# Redesigning a minibinder against a Paenibacillus PadR family transcriptional regulator

Target, a PadR family transcriptional regulator from Paenibacillus: MNTLSYGLLALLTRGPRSGYELMQHIQPIWQAKHSQIYPLLALMEKRGFVQYVPVAQKDKPDKKVYSLTDEGIAALREWVPEPTGDPVKRDEMLLKVYCIGFIEPAQARQLFEERMRMYQCKIEKYHRMLDDLGSETVQAVEAGRMEHPGFGSYILLKRAIGQAESDLDWCRWVVGLLQLNPTGSVGN

Starting minibinder: SELEEIYYNMFLSIFINGYKTGDSEKAEKEFKELYERAKSEGHEEIAEELLEMYETMKELIKEEEEQ

Predicted structure:
């Protein structure tokens, strides 16, 4: 099984989820497309790591709601303690920053302001997801109950918010620099 | 969207049932019909995603057989 497969199993520790819900919940920690997730669900069901029940919907086709099997739980218990490789981060904007002096300060400001809007949207989304965890989960996690099924979700959302806020502060600082001594020269 | 969810759940049903019955020819035929249905109804983005799902499925099955 690949890392995304284990990620889907991990999300199911919070309870049964549809493929759509898994798609939504994985995005803060692992970018994935429908074309990656749905084949893995089928293969994991074949391998016995997950099972599903059809859930009737009024005036809609049934949806498949997935849950862990005993084999799925065992796979997670074996995988979680394994060593984790170095994280990889790729961000096209950071490459552009190496040569930011090739463009006008107004263009550079716009680049950073567009990125700031993206981070602001992420922060709002992650706060809504955090609110959706509910007060019982928040209280359990803040009391240090590592065994609570929401523990992982809570600490991951807190991390995602903190990272987005830090990146937002970085953008604000750069925009401030761009306002001090604009040259207007092409190819600075 | 709701339409994407309908099509993607039909993909799952085809291949989960194909695994349970061992009838890969039936599963491939039903996939082709699903793909052509999406195209004929003008759902080009869904059709492209379904094709990617199918190609990914074949790659995953091949990798499993090589282990």
């Amino acid at each position: 099984m690949n890392t995304l497969s284990y990620g889907l199993l991990a999300l199911l520790t919070r309870g049964p989820r549809s493929g759509y819900e898994l798609m939504q919940h994985i995005q803060p920690i692992w970018q994935a497309k429908h074309s990656q997730i749905y084949p893995l669900l089928a293969l994991m069901e074949k391998r016995g790591f997950v099972q599903y029940v059809p859930v009737a919907q009024k005036d809609k086709p049934d949806k498949k709601v997935y849950s862990l099997t005993d084999e799925g739980i065992a796979a997670l218990r074996e995988w979680v303690p394994e060593p984790t490789g170095d994280p990889v981060k790729r961000d096209e904007m950071l490459l552009k920053v190496y040569c930011i002096g090739f463009i006008e300060p107004a263009q550079a400001r716009q680049l950073f302001e567009e990125r700031m809007r993206m981070y602001q949207c992420k922060i709002e989304k992650y706060h809504r997801m955090l609110d959706d965890l509910g007060s019982e989960t928040v209280q359990a996690v803040e009391a240090g109950r590592m065994e609570h099924p929401g523990f992982g979700s809570y600490i991951l959302l807190k991390r995602a918010i903190g990272q987005a806020e830090s990146d937002l502060d970085w953008c604000r600082w750069v925009v401030g620099l761009l306002q001090l001594n604009p040259t207007g020269s092409v190819g600075n | 969207s709701e339409l994407e969810e309908i099509y993607y759940n039909m993909f799952l049903s085809i291949f989960i049932n194909g695994y349970k019955t061992g009838d890969s020819e039936k599963a491939e035929k039903e996939f082709k019909e699903l793909y052509e249905r999406a195209k004929s109804e003008g759902h080009e983005e869904i059709a492209e995603e379904l094709l990617e799902m199918y190609e990914t499925m074949k790659e995953l099955i091949k990798e499993e057989e090589e282990q």

Every structure and binding outcome below was computed, and nothing was measured experimentally.

## N9Y/M57Q

The variant N9Y/M57Q was predicted to bind far worse than the parent sequence, meaning the best design so far. In the parent, N9 on the binder's first helix only grazed target Y38, K63 and K64, while M57 on its third helix rested against target P39. The variant could not be placed on the target with confidence. A bulky tyrosine may have crowded the site, or a polar glutamine may have suited the proline ring poorly, but the two effects could not be separated.

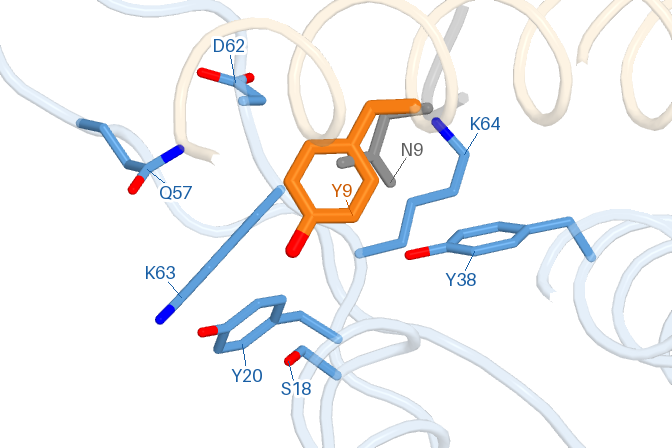
N9Y near target Y38, K63 and K64, with the old side chain in gray, the new one in orange and target residues in blue. Throughout, dashed lines are the polar contacts of just the one model drawn; the discussion ignores those that don't recur across predictions.

## Y8N/S13Q

Together, Y8N and S13Q were predicted to be deleterious. Binder Y8 had lain against target H34 and Y38, whereas the smaller asparagine reached only Y38. Glutamine at position 13 kept the serine's hydrogen bond to target K64 and added packing against that lysine. Elsewhere, binder E49 lost its hold on target S35. The loss of aromatic surface at position 8 is a plausible cause, though it was not tested alone.

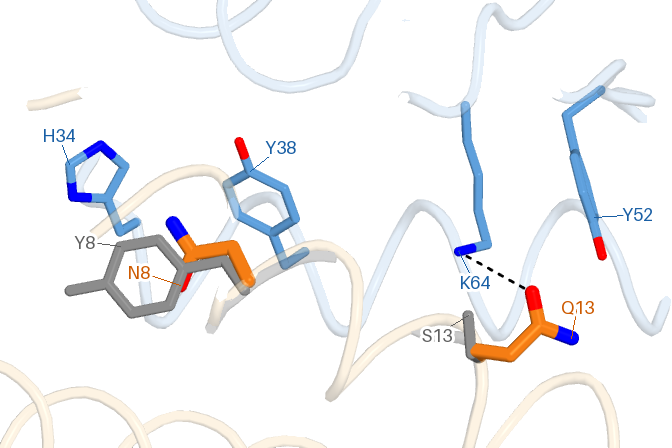
Y8N/S13Q with target H34, Y38, Y52 and K64.

## E5A/M57E

Predicted binding fell sharply with E5A/M57E. Binder E5 had leaned on target Y20, and M57 on target P39, but the variant yielded no reliable complex. Alanine removed most of one side chain, and glutamate put a charge beside a nonpolar ring. This second setback with a polar residue at position 57 suggested a need for hydrophobic character there, although both came with another change.

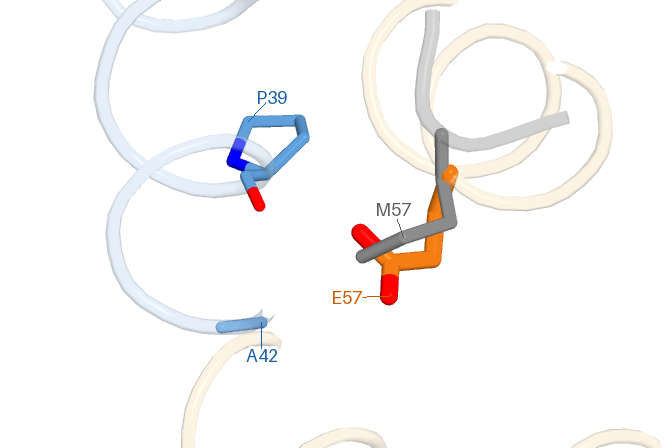
M57E beside target P39 and A42.

## L12F

On its own, L12F was predicted to weaken binding. Binder L12 had nestled among target Y38, A42, K64 and Y66, and with phenylalanine the binding mode became uncertain. Both side chains are hydrophobic, so the likely problem was shape: a larger, rigid ring may not have fitted the space.

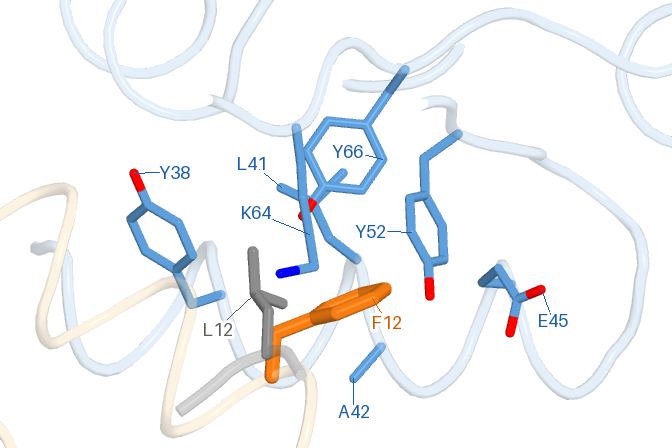
L12F among target Y38, A42, K64 and Y66.

## L12A/L60Q

The L12A/L60Q variant was also predicted to bind worse. It shortened the binder side chain facing target Y38 and Y66, and replaced the leucine that covered target P39, L40 and L43. No dependable arrangement emerged to show the new contacts. A polar amide is a poor chemical match for that nonpolar patch, so L60Q was a reasonable suspect, but the pair did not isolate it.

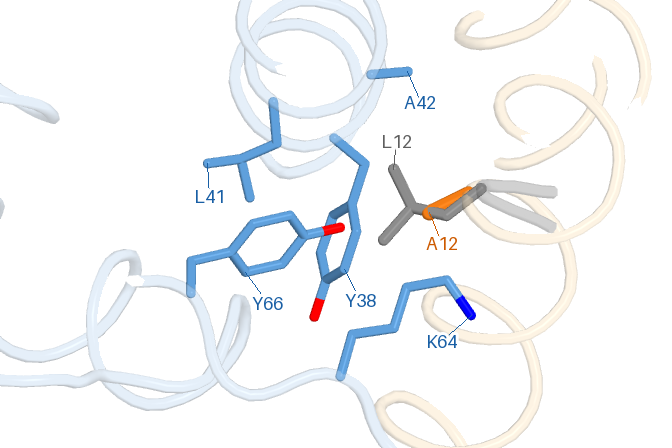
L12A with target Y38, A42, K64 and Y66.

## L12D/M57Y

Combining L12D with M57Y was predicted to be deleterious. Aspartate at binder position 12 stayed against target Y38 and hydrogen-bonded to Y66, but gave up the leucine's contacts with A42 and K64. Tyrosine at position 57 still touched target P39. The binder gained contacts with target Y20, M23 and K63, while losing some with H34 and S35. The new hydrogen bond may not have repaid the cost of partly burying a charge, or the tyrosine may have been too bulky.

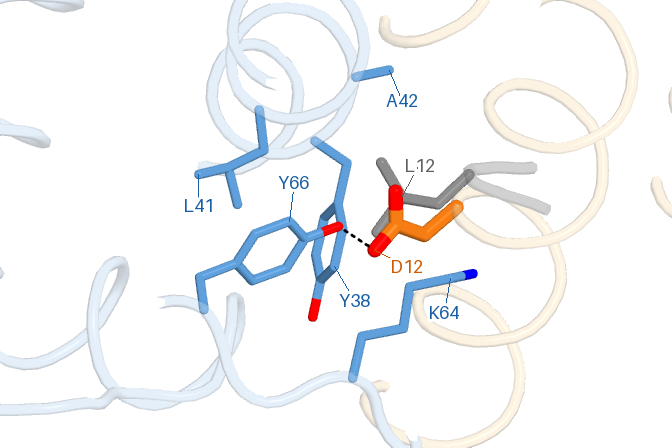
L12D with target Y38, A42, K64 and Y66.

## M53T/L60M

A large drop in predicted binding followed M53T/L60M. Binder M53 had stretched across target H34, S35, Y38 and P39, with L60 covering the adjoining P39, L40 and L43. The variant had no trustworthy modelled position on the target. Threonine probably lacked the reach of methionine, and a flexible methionine may not have reproduced the fit of the branched leucine.

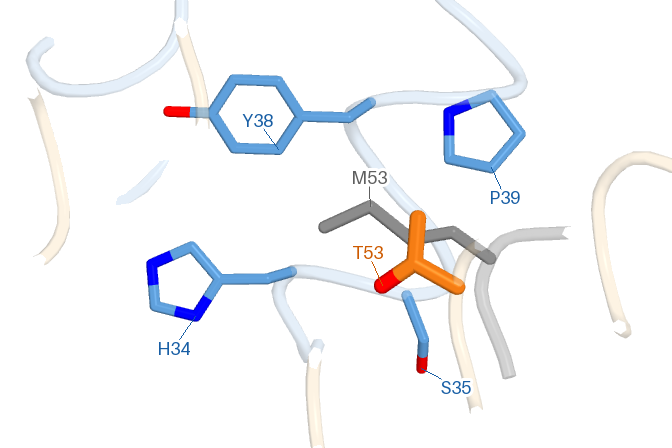
M53T facing target H34, S35, Y38 and P39.

## T56I

The single change T56I was predicted to bind better. Threonine on the binder's third helix had contacted only target P39, while isoleucine kept that contact and extended to S35 and Q36. Both residues branch at the beta carbon, but isoleucine carries an ethyl group in place of the hydroxyl. The added nonpolar surface probably filled out the interface. This variant became the parent sequence.

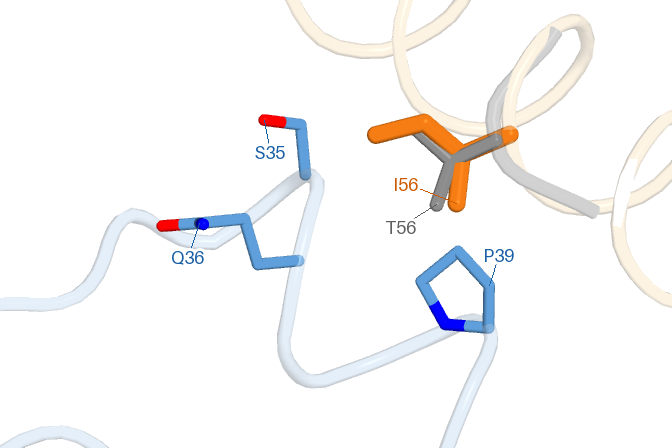
T56I against target S35, Q36 and P39.

## E2Y/S13W

E2Y/S13W was predicted to be strongly deleterious. Binder E2 had lain along target K60 and formed a salt bridge with it, and S13 had hydrogen-bonded to target K64. The variant could not be modelled convincingly in a complex. Both changes replaced a polar partner of a lysine with a large aromatic ring, so lost charge pairing, crowding or both could have been responsible.

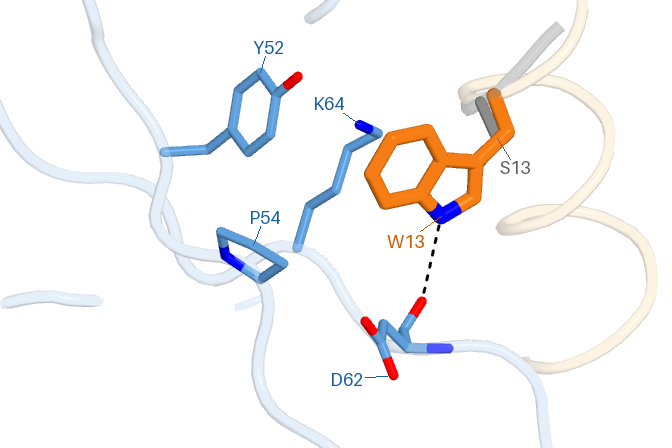
S13W near target Y52, P54, D62 and K64.

## N9E/E64D

Predicted binding improved with N9E/E64D. In the current parent, binder N9 hydrogen-bonded to the backbone of target K64. Glutamate preserved that bond, added a salt bridge to the same lysine and lay against K63.

At binder position 64, the shorter aspartate retained the salt bridges to target K46 and R47. It also touched L43, and its backbone hydrogen-bonded to R47. Binder I6 and Y19 picked up contacts with target K60 and L43, respectively. Acidic residues seemed well suited to both basic patches, though neither change could be credited alone. Both were carried forward in the parent sequence.

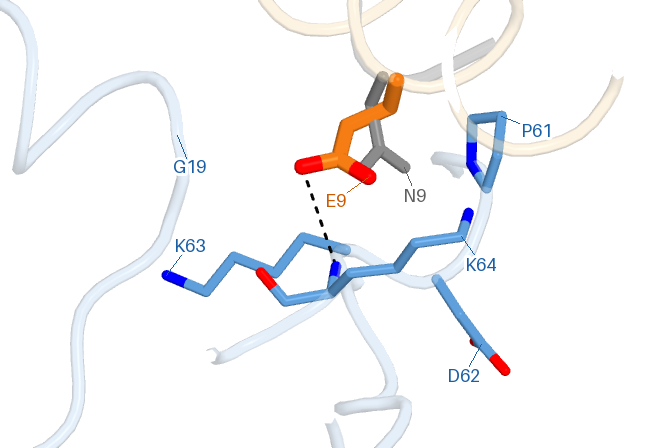
N9E beside target P61, D62, K63 and K64.

## L60H

With L60H, the binder was predicted to bind far worse. Leucine had spanned target P39, L40 and L43, but histidine reached only L43. Binder E49 also lost contacts with target H34 and S35, and a new hydrogen bond from binder K20 to target Y52 did not compensate. This isolated change, consistent with the variants containing L60Q and L60M, suggested that the patch favored both the shape and the hydrophobicity of leucine.

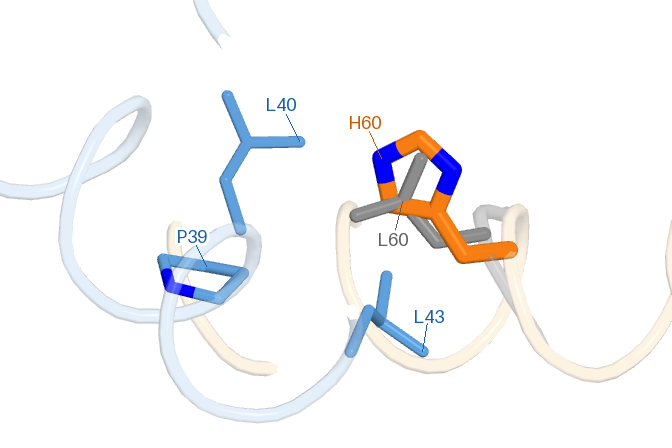
L60H over target P39, L40 and L43.

## L12A/Y19L

The pair L12A/Y19L was predicted to be beneficial. Alanine at binder position 12 kept contact with target Y38 and K64 but no longer reached A42 or Y66. Leucine at position 19 retained the tyrosine's contacts with target A42 and K46, losing L43. Meanwhile, binder Y8 traded target H34 for Y20 and M23, and the backbone of binder E9 gained a hydrogen bond to target K64. Binder E49 and M53 also lost interactions with H34.

The smaller side chains may have let the first helix settle differently against the target. Since L12A was tolerated here, its earlier setback more likely reflected L60Q, although the parent had also changed. This variant became the parent sequence.

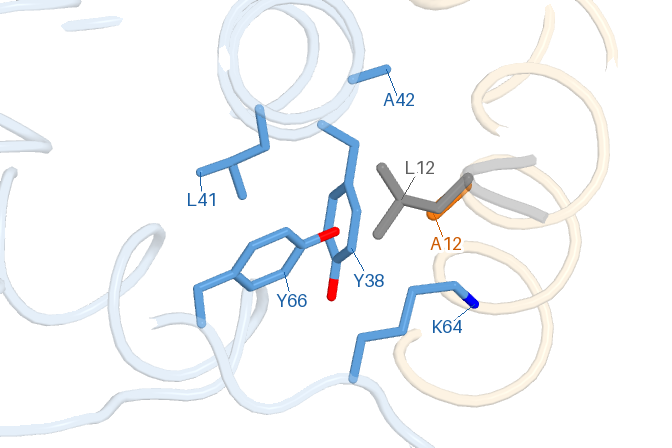
L12A with target Y38, L41, A42, K64 and Y66.

## E5R/E9L

E5R/E9L was predicted to bind much worse. Binder E5 had rested on target Y20, while E9 had touched target K63 and engaged K64 through hydrogen bonds and a salt bridge. The variant's placement was too uncertain to assign contacts. Leucine could not replace the carboxylate's interactions, and arginine added positive charge near a lysine-rich stretch of the target, so both changes probably eroded the electrostatic match.

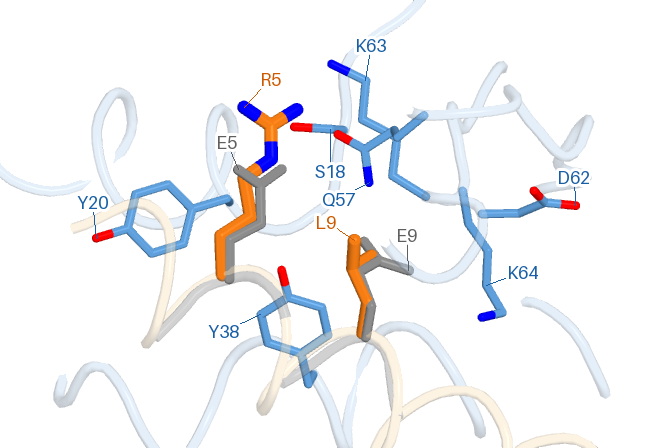
E5R/E9L laid onto the parent's pose, with target Y20, Y38, K63 and K64.

## I56Y

The change I56Y was predicted to be neutral. Isoleucine had contacted target S35, Q36 and P39. Tyrosine gave up S35, reached L40 and hydrogen-bonded to target N2. The gains and loss apparently balanced, suggesting room for different side chains larger than threonine. The parent sequence kept I56.

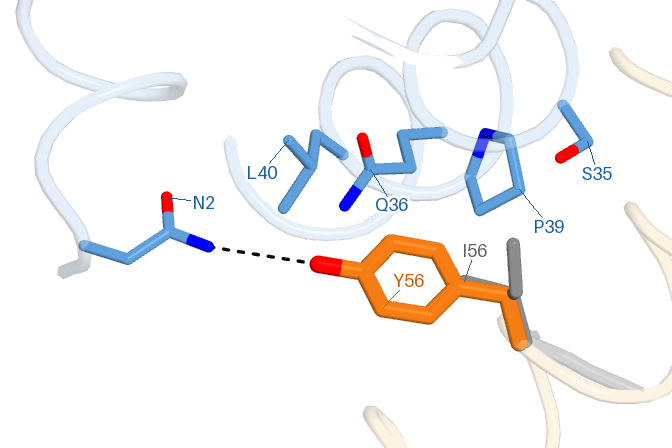
I56Y with target N2, S35, Q36, P39 and L40.

## M53W

Introducing M53W was predicted to be deleterious. Binder M53 had lain across target S35, Y38 and P39. Tryptophan kept Y38 and P39 and reached M23, but lost S35. Binder E49 also lost its packing and hydrogen bond with S35, while D64 gained packing against target R47. The rigid indole may have pushed this end of the third helix away from S35, where the slender methionine had fitted.

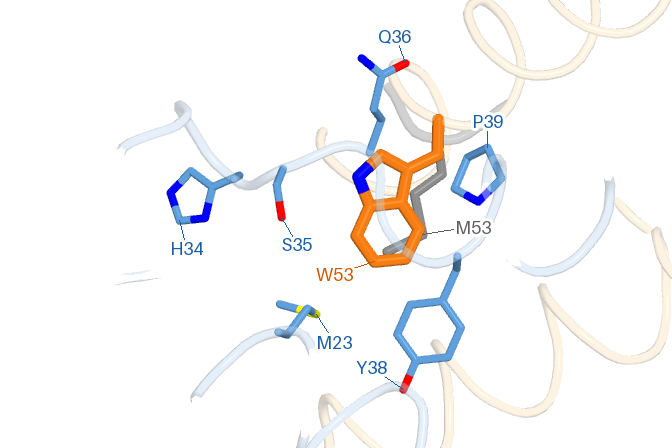
M53W among target M23, S35, Y38 and P39.

## The final design and what the target favors

The best design overall carried N9E/L12A/Y19L/T56I/E64D. It had a confidently modelled interface and was predicted to bind far better than the starting minibinder.

Final sequence: SELEEIYYEMFASIFINGLKTGDSEKAEKEFKELYERAKSEGHEEIAEELLEMYEIMKELIKEDEEQ

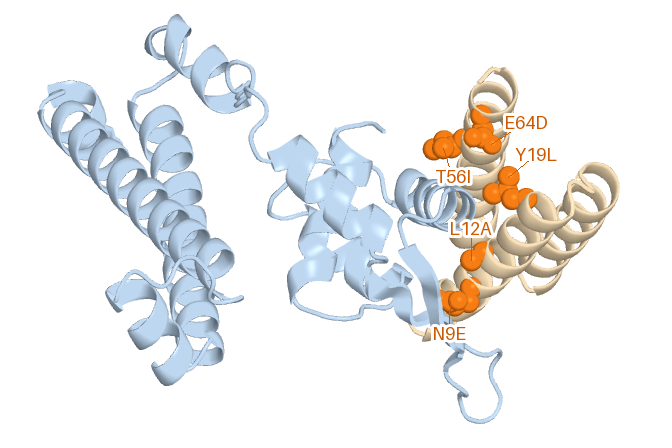
The final complex, with the target in pale blue, the binder in pale orange and side chains that differ from the start as orange spheres.

The predictions favor a nonpolar face on the binder's third helix, centered on target P39. Leucine at position 60 covers P39, L40 and L43, flexible methionine suits position 53, and isoleucine or tyrosine serves at 56. Methionine at 57 also appears worth keeping, although it was only replaced alongside other changes.

On the binder's first helix, the favored combination has aromatic Y8 against target Y20, M23 and Y38, a small residue at 12, and leucine at 19 against target A42 and K46. Around these contacts, the models favor acidic partners for the target's basic residues: binder E2 for K60, E9 for K64, and D64 for K46 and R47. Binder S13 adds a hydrogen bond to target K64, and E49 holds the backbone of target S35.

The predictions argue most directly against large rings at binder positions 12 and 53 and against replacing L60. Paired changes also caution against polar residues at 57 and against removing the acidic side chains that face the target's lysines.